# Side-chain swaps in a minibinder against a SnoaL-like protein

A phenylalanine on a target strand touches two binder helices at once in this site on a SnoaL-like domain-containing protein from Planctomycetia. All structures and binding effects here are computed, and none is measured.

Target sequence: MTELEIWIEKQKIHELCARYTLTIDRHDIEGWTDCFTEDASFGFGDVALRGRDKIAAYGQVHKELGSRHLNTSLLFEIDSNGQRATGQSTTVVTFATRQGYKLAFLGRYDDEVLKVDGRWLFSRRWVAADPLPEDPELNLLSTDPELTPLFQRLLDVFQRLGDPA

Starting 68-residue minibinder: GEMTIEELREKIRKLIKFAIRIAEGQPEAHRKRVKRIVKTYLENKDNKEVAKKVIAALMRFIFYFLTA

In silico complex, binder last:
Amino acid sequence: MTELEIWIEKQKIHELCARYTLTIDRHDIEGWTDCFTEDASFGFGDVALRGRDKIAAYGQVHKELGSRHLNTSLLFEIDSNGQRATGQSTTVVTFATRQGYKLAFLGRYDDEVLKVDGRWLFSRRWVAADPLPEDPELNLLSTDPELTPLFQRLLDVFQRLGDPA
Amino acid sequence: GEMTIEELREKIRKLIKFAIRIAEGQPEAHRKRVKRIVKTYLENKDNKEVAKKVIAALMRFIFYFLTA
């Protein structure tokens, strides 16, 4: 690939990352799920949701949180065949609550993307969470007791449908 | 109504198992936090109030990852 071709493909990958955030945050779960390959995995640590239908089930519950994803610091490297890339990005997730906007997540995605029928799709998206420098339970959405039932439903998706990584 | 101590222990066991899997390959601070919660549970297995606090701490840890 020429340098120009590599640059163009990287811009397409950056648009994939944007489409991911904009679709989940506008509650377009079909559009969000279409960002993944048929057999994609999404997870963290030793826990994975494998396949679009399991990933979509997570998204259907996650949308009820009313998230805003800020995905930036995108760094992708395309393999020599031009059909696969790996990358990292920073992700911050916030939610609006009755008490104001709260931080839900700070960390990064570690990604693998594949070119399928001329389109870049996530084949793997992995969540790596930053430890907070102070007690992370203060002012985090995960500490809001009003959201415990919704968080339990998110956990249920992974416990019922998840696989080892 | 209220969960028995045995029901709380069952829930804790399941949450610990899941928290350990989440912490795999994450920064060390996450594993240390899970280990601290597990230690508190093991030192207080017969105490219902500690069991409830342990459940809350494990759920807050897990939920942090689920919001990504």
């Amino acid at each position: 690939m020429t340098e120009l071709e590599i640059w163009i493909e990287k811009q397409k990958i950056h648009e994939l990352c944007a489409r991911y955030t904009l679709t989940i945050d506008r509650h377009d779960i079909e559009g969000w799920t279409d960002c993944f390959t048929e057999d994609a995995s999404f997870g963290f640590g030793d826990v994975a949701l494998r396949g679009r239908d399991k990933i979509a089930a997570y998204g259907q519950v996650h949308k009820e949180l009313g998230s805003r994803h800020l995905n930036t610091s995108l760094l992708f490297e395309i393999d020599s065949n031009g059909q696969r890339a790996t990358g990292q990005s920073t992700t911050v997730v916030t939610f609006a609550t009755r008490q104001g906007y709260k931080l839900a997540f700070l960390g990064r995605y570690d990604d693998e993307v594949l070119k399928v029928d001329g389109r870049w799709l996530f084949s793997r998206r992995w969540v790596a969470a930053d430890p907070l420098p102070e007690d992370p339970e203060l002012n985090l959405l995960s500490t809001d007791p009003e959201l415990t039932p919704l968080f339990q439903r998110l956990l249920d998706v992974f416990q019922r449908l998840g696989d080892p990584a | 109504g209220e969960m028995t101590i045995e029901e709380l222990r069952e829930k804790i066991r399941k949450l610990i198992k899941f928290a350990i899997r989440i912490a795999e390959g994450q920064p060390e601070a996450h594993r240390k936090r899970v280990k601290r919660i597990v230690k508190t549970y093991l030192e207080n297995k017969d105490n219902k109030e500690v069991a409830k606090k342990v459940i809350a701490a494990l759920m807050r840890f897990i939920f942090y990852f689920l919001t990504a």

That phenylalanine, target F44, meets binder I22 on helix 1 and F65 and L66 on helix 3. Nearby, target F151, L154, L155 and F158 form a nonpolar helical face, while binder helix 2 lies against target P131. Each trial alters the incumbent, the best design so far, and is compared with it.

## The nonpolar face and its neighbours

Trial 1 swaps I to V at position 22, R to S at 60 and L to F at 66, with a neutral predicted effect. V22 and F66 retain their predecessors' packing partners, while S60 trades contact with target T143 for a hydrogen bond to S142. The starting design stays.

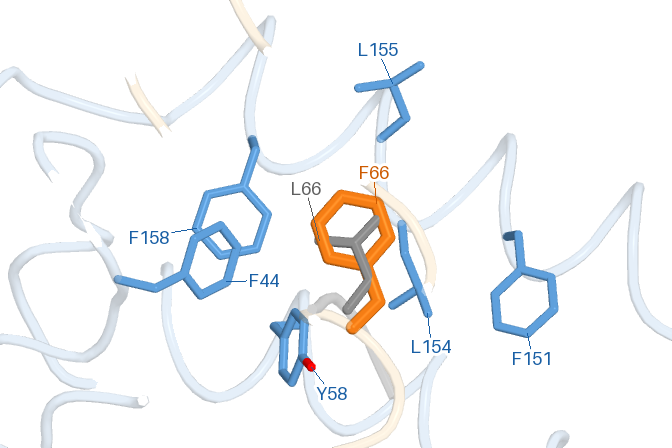
L to F at position 66, with the old side chain gray, the new one orange, and target residues including F44 and F158 blue. In every panel, a dashed line is a polar contact in that particular model; the discussion ignores those that don't recur across predictions.

Trial 2, F to M at position 18, I to Q at 22 and F to T at 63, is predicted to bind worse. Position 18 keeps only target L155, and position 63 only F151, while Q22 still meets F44. Losing two aromatic rings probably thins the nonpolar interface, though no swap is isolated.

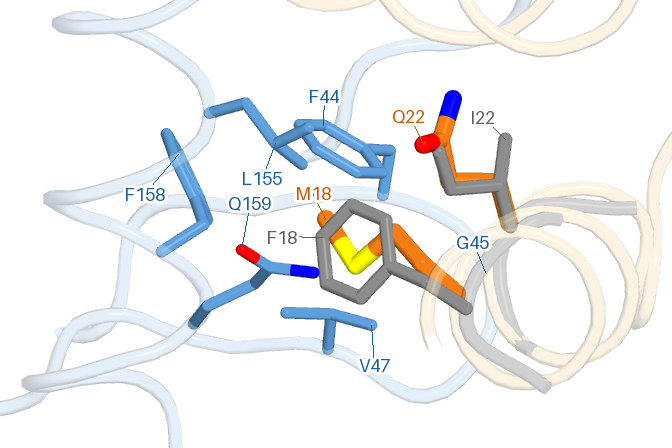
F to M at position 18 and I to Q at 22, near target F44, V47 and L155.

Trial 3 pairs I to V at position 22 with L to F at 66 and scores about level with the incumbent. Both positions keep their partners. Binder F63 exchanges target Q152 and L155 for L65 and L154, suggesting rearrangement without net gain.

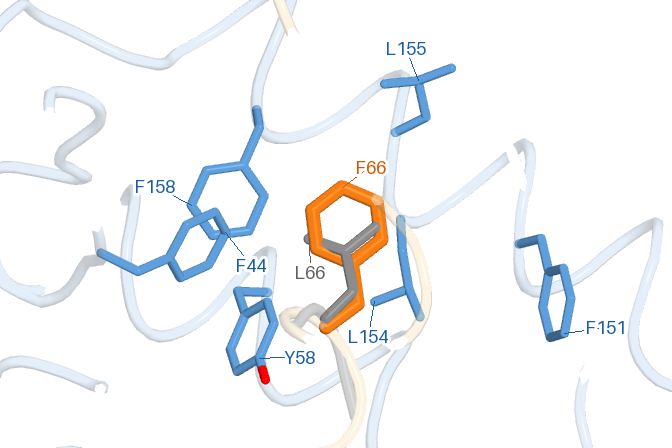
L to F at position 66, beside target L154 and L155.

In trial 4, Y to E at position 64 with L to F at 66 is predicted to be harmful. Binder Y64 lay against target A104, F105 and A129 and hydrogen-bonded to the backbone of L106 and D130; E64 touches only L141. Since F66 was tolerated earlier, losing tyrosine's ring and hydroxyl is the likelier cause.

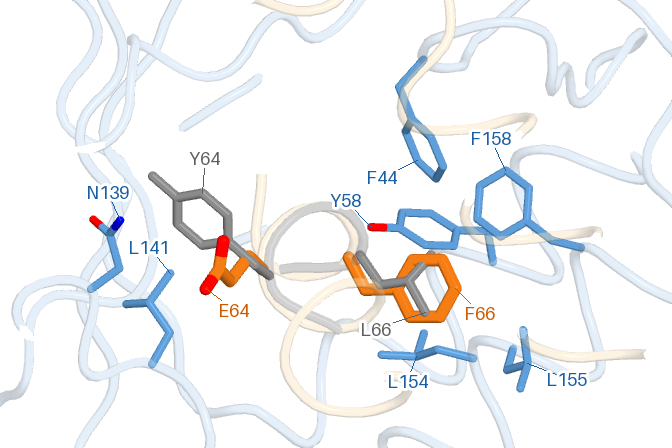
Y to E at position 64 and L to F at 66, with target F44, N139 and L141.

Trial 5 combines K to Y at position 11, F to M at 18 and L to F at 66, and is predicted to bind better. Y11 hydrogen-bonds to target Q152, which lysine only grazed, while M18 gives up target V47. Binder F66, L15, M59 and I62 all gain contact with target F151. Burying that ring may explain the gain, though credit cannot be divided here. All three swaps carry forward.

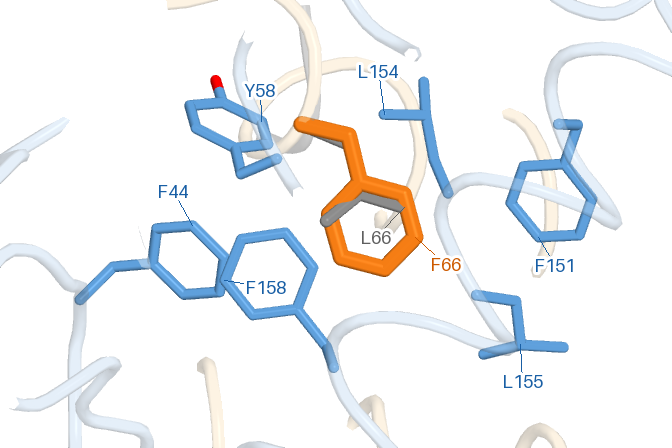
L to F at position 66, among target F44, F151 and F158.

## The loops and the adjoining core

Trial 6 swaps H to R at position 30, M to I at 59 and I to Q at 62, a set predicted to be harmless but not adopted. R30 replaces a hydrogen bond to the target's A129 backbone with a salt bridge to D135. I59 still meets target F151, whereas Q62 only brushes it. Gains and losses may cancel.

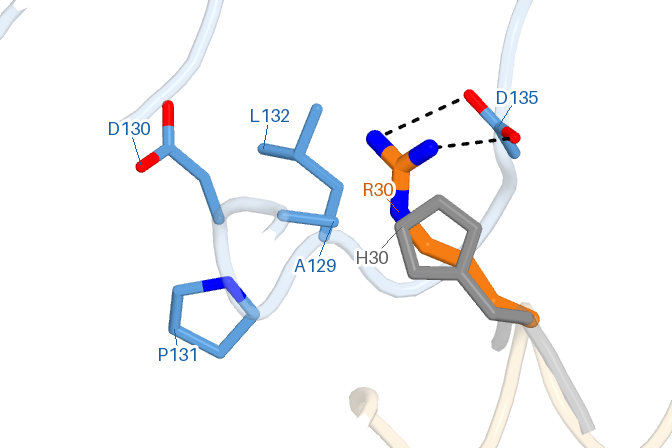
H to R at position 30, near target A129, P131 and D135.

Trial 7, R to N at position 21 and F to W at 66, is far inferior by the score. N21 keeps the main-chain bond with target D46 but loses arginine's other bonds to the D46 and D163 backbones, and its contact with V47. W66 loses target F151. Either asparagine's short reach or tryptophan's bulk could be responsible.

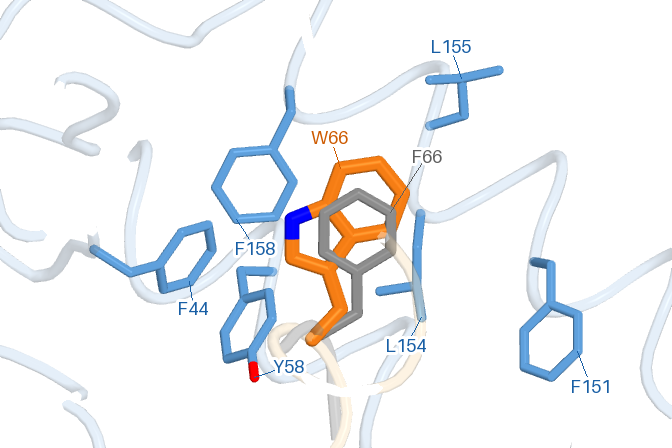
F to W at position 66, beside target F44, Y58 and F151.

Trial 8 swaps Q to Y at position 26 and leaves predicted binding about unchanged. Hydrogen bonds to the backbone of target V127 and A129 give way to packing against A128, suggesting those bonds are dispensable. The incumbent keeps Q26.

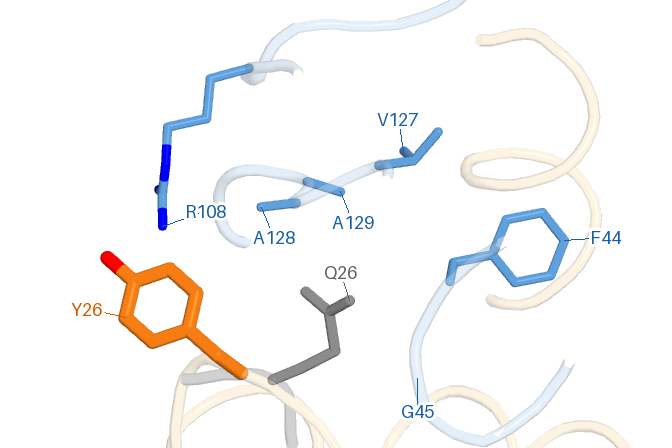
Q to Y at position 26, alongside target V127, A128 and A129.

## Around the binder's C-terminus

In trial 9, the predicted effect of F to V at position 63 is negative. The ring reached target L141, L147, L150, F151 and L154, whereas valine reaches only F151. This leucine-rich patch appears to need size as well as hydrophobicity.

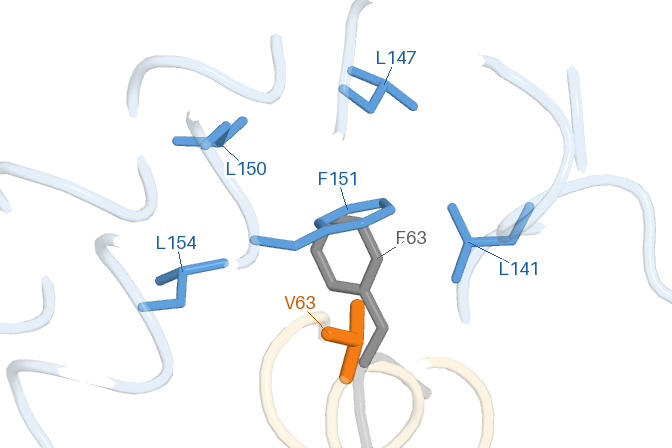
F to V at position 63, with target L141, L147, L150 and F151.

Trial 10, A to F at position 68, is far less likely to bind, by the model. F68 adds target F42, F44 and Y58 to alanine's partners, F105 and V127, but binder L15, M59 and I62 all lose target F151. A bulky terminus may shift the binder, so extra local contacts can mislead.

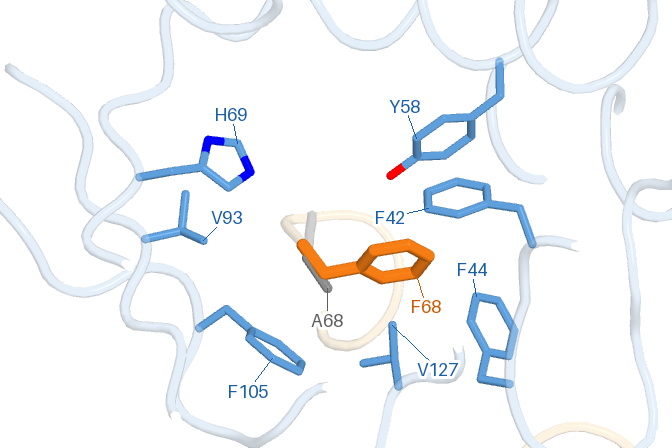
A to F at position 68, among target F42, Y58, F105 and V127.

Trial 11 swaps F to L at position 66 and is predicted to bind worse. Leucine misses target F151, and binder L15, M59 and I62 lose it too. This isolated reversal shows that the model prefers F66 in this background, perhaps because it organizes that cluster.

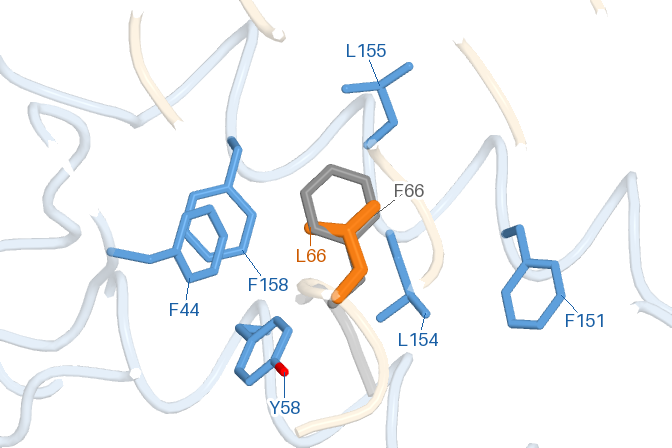
F to L at position 66, near target F151, L154 and L155.

Trial 12 joins Y to G at position 11 with F to L at 65 and is inferior by the score. G11 loses the hydrogen bond to target Q152, and glycine generally destabilizes helices. Binder L65 still touches target F44 and A129, with a smaller side chain. Either swap could contribute.

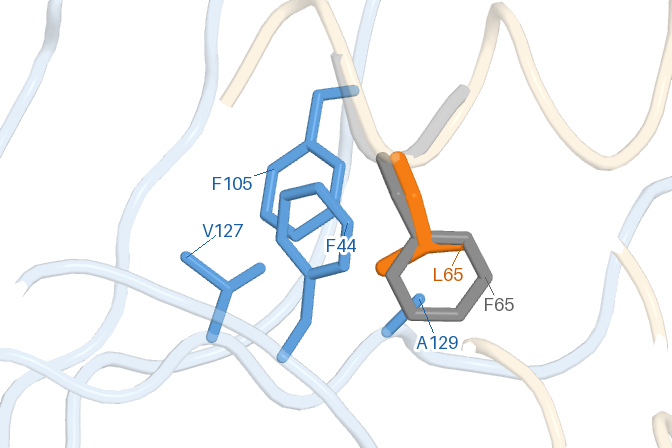
F to L at position 65, with target F44, F105 and A129.

## The rim of the site

Trial 13, I to V at position 22 and Q to E at 26, is superior by the score, and both swaps are kept. V22 remains against target F44, while E26 drops glutamine's bonds to the target backbone and finds no lasting partner. Binder R21, E24 and P27 gain contacts with target G162, G45 and P131, respectively. The loop may settle differently, but the contacts do not clearly explain the result.

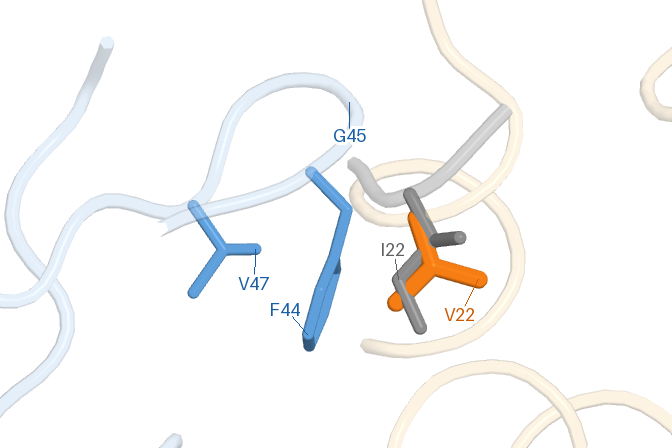
I to V at position 22, beside target F44, G45 and V47.

In trial 14, R to D at position 60 is predicted to be helpful and joins the incumbent. Arginine touched only target N139; aspartate also packs against L141 and hydrogen-bonds to its backbone and to S142. A short carboxylate seems to suit this loop. S60 also bonded to target S142 in the neutral trial 1, so that bond alone may not suffice.

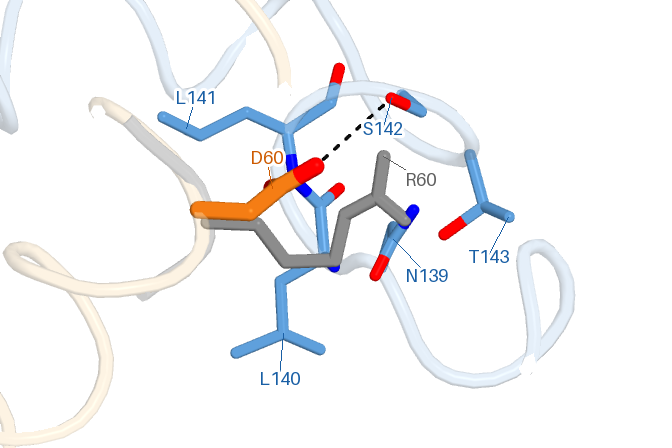
R to D at position 60, against target N139, L141 and S142.

## The target helix around F151

Trial 15 swaps E to D at position 2, M to L at 59 and F to Y at 63, with a strongly negative predicted effect. Position 2 makes no stable contact either way. L59 leaves target L141 and F151 for S142, and Y63 loses target L140, L147, L150 and L154. The hydroxyl may be unwelcome among leucines, although its effect is not isolated.

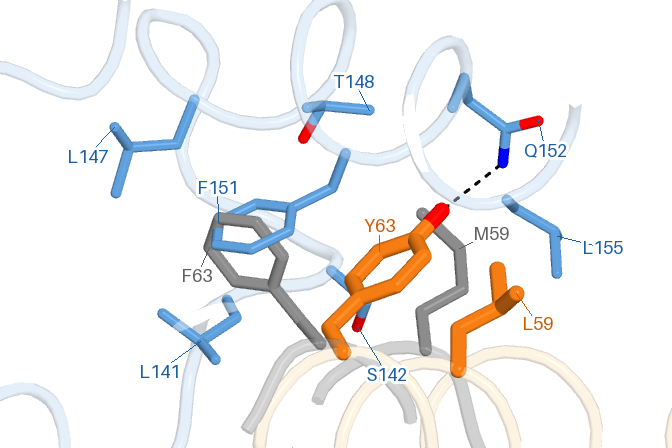
M to L at position 59 and F to Y at 63, near target L141, S142 and F151.

Trial 16, F to L at position 66, is less likely to bind, by the model. Leucine keeps the same partners, including target F151, so losing that contact cannot be the general explanation. Binder F63 loses target L150, and R21 its bond to target G162. Phenylalanine may simply fill the space better, and it stays.

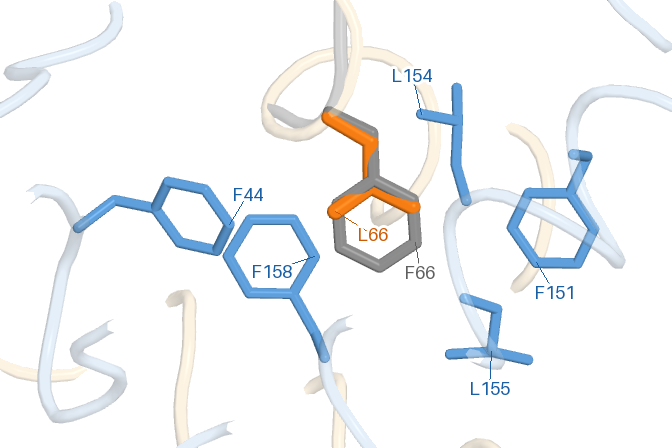
F to L at position 66, among target F44, F151 and F158.

## The whole interface

The best design comes from trial 14 and is predicted to bind far better than the start. It carries Y11, M18, V22, E26, D60 and F66.

Final sequence: GEMTIEELREYIRKLIKMAIRVAEGEPEAHRKRVKRIVKTYLENKDNKEVAKKVIAALMDFIFYFFTA

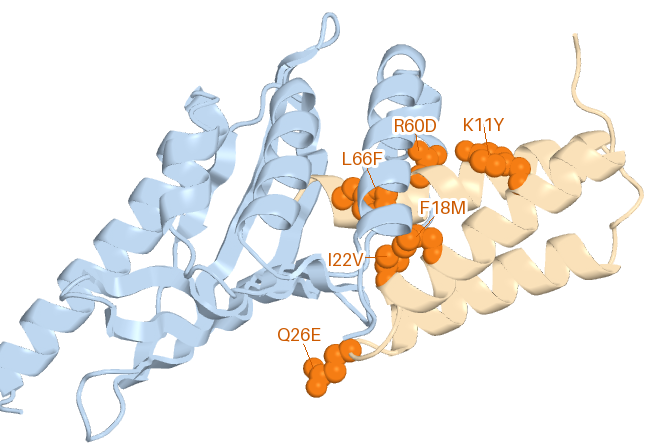
The final complex, with the target pale blue, the binder pale orange and side chains that differ from the start as orange spheres.

The predictions favor an aromatic core on binder helix 3 with a polar edge. Single swaps support phenylalanine at 63 among the target's leucines, phenylalanine at 66 between target F44 and F151, aspartate at 60 for loop hydrogen bonds, and a small residue at 68. Combined swaps suggest, less firmly, keeping binder Y64 and R21 for their bonds to the target backbone, along with the Y11/M18 and V22/E26 pairs. Positions 26 and 30 appear tolerant. The predictions disfavor shrinking 63 or 66 and placing a bulky ring at 68, and possibly also polar groups at 63, glutamate at 64 and tryptophan at 66.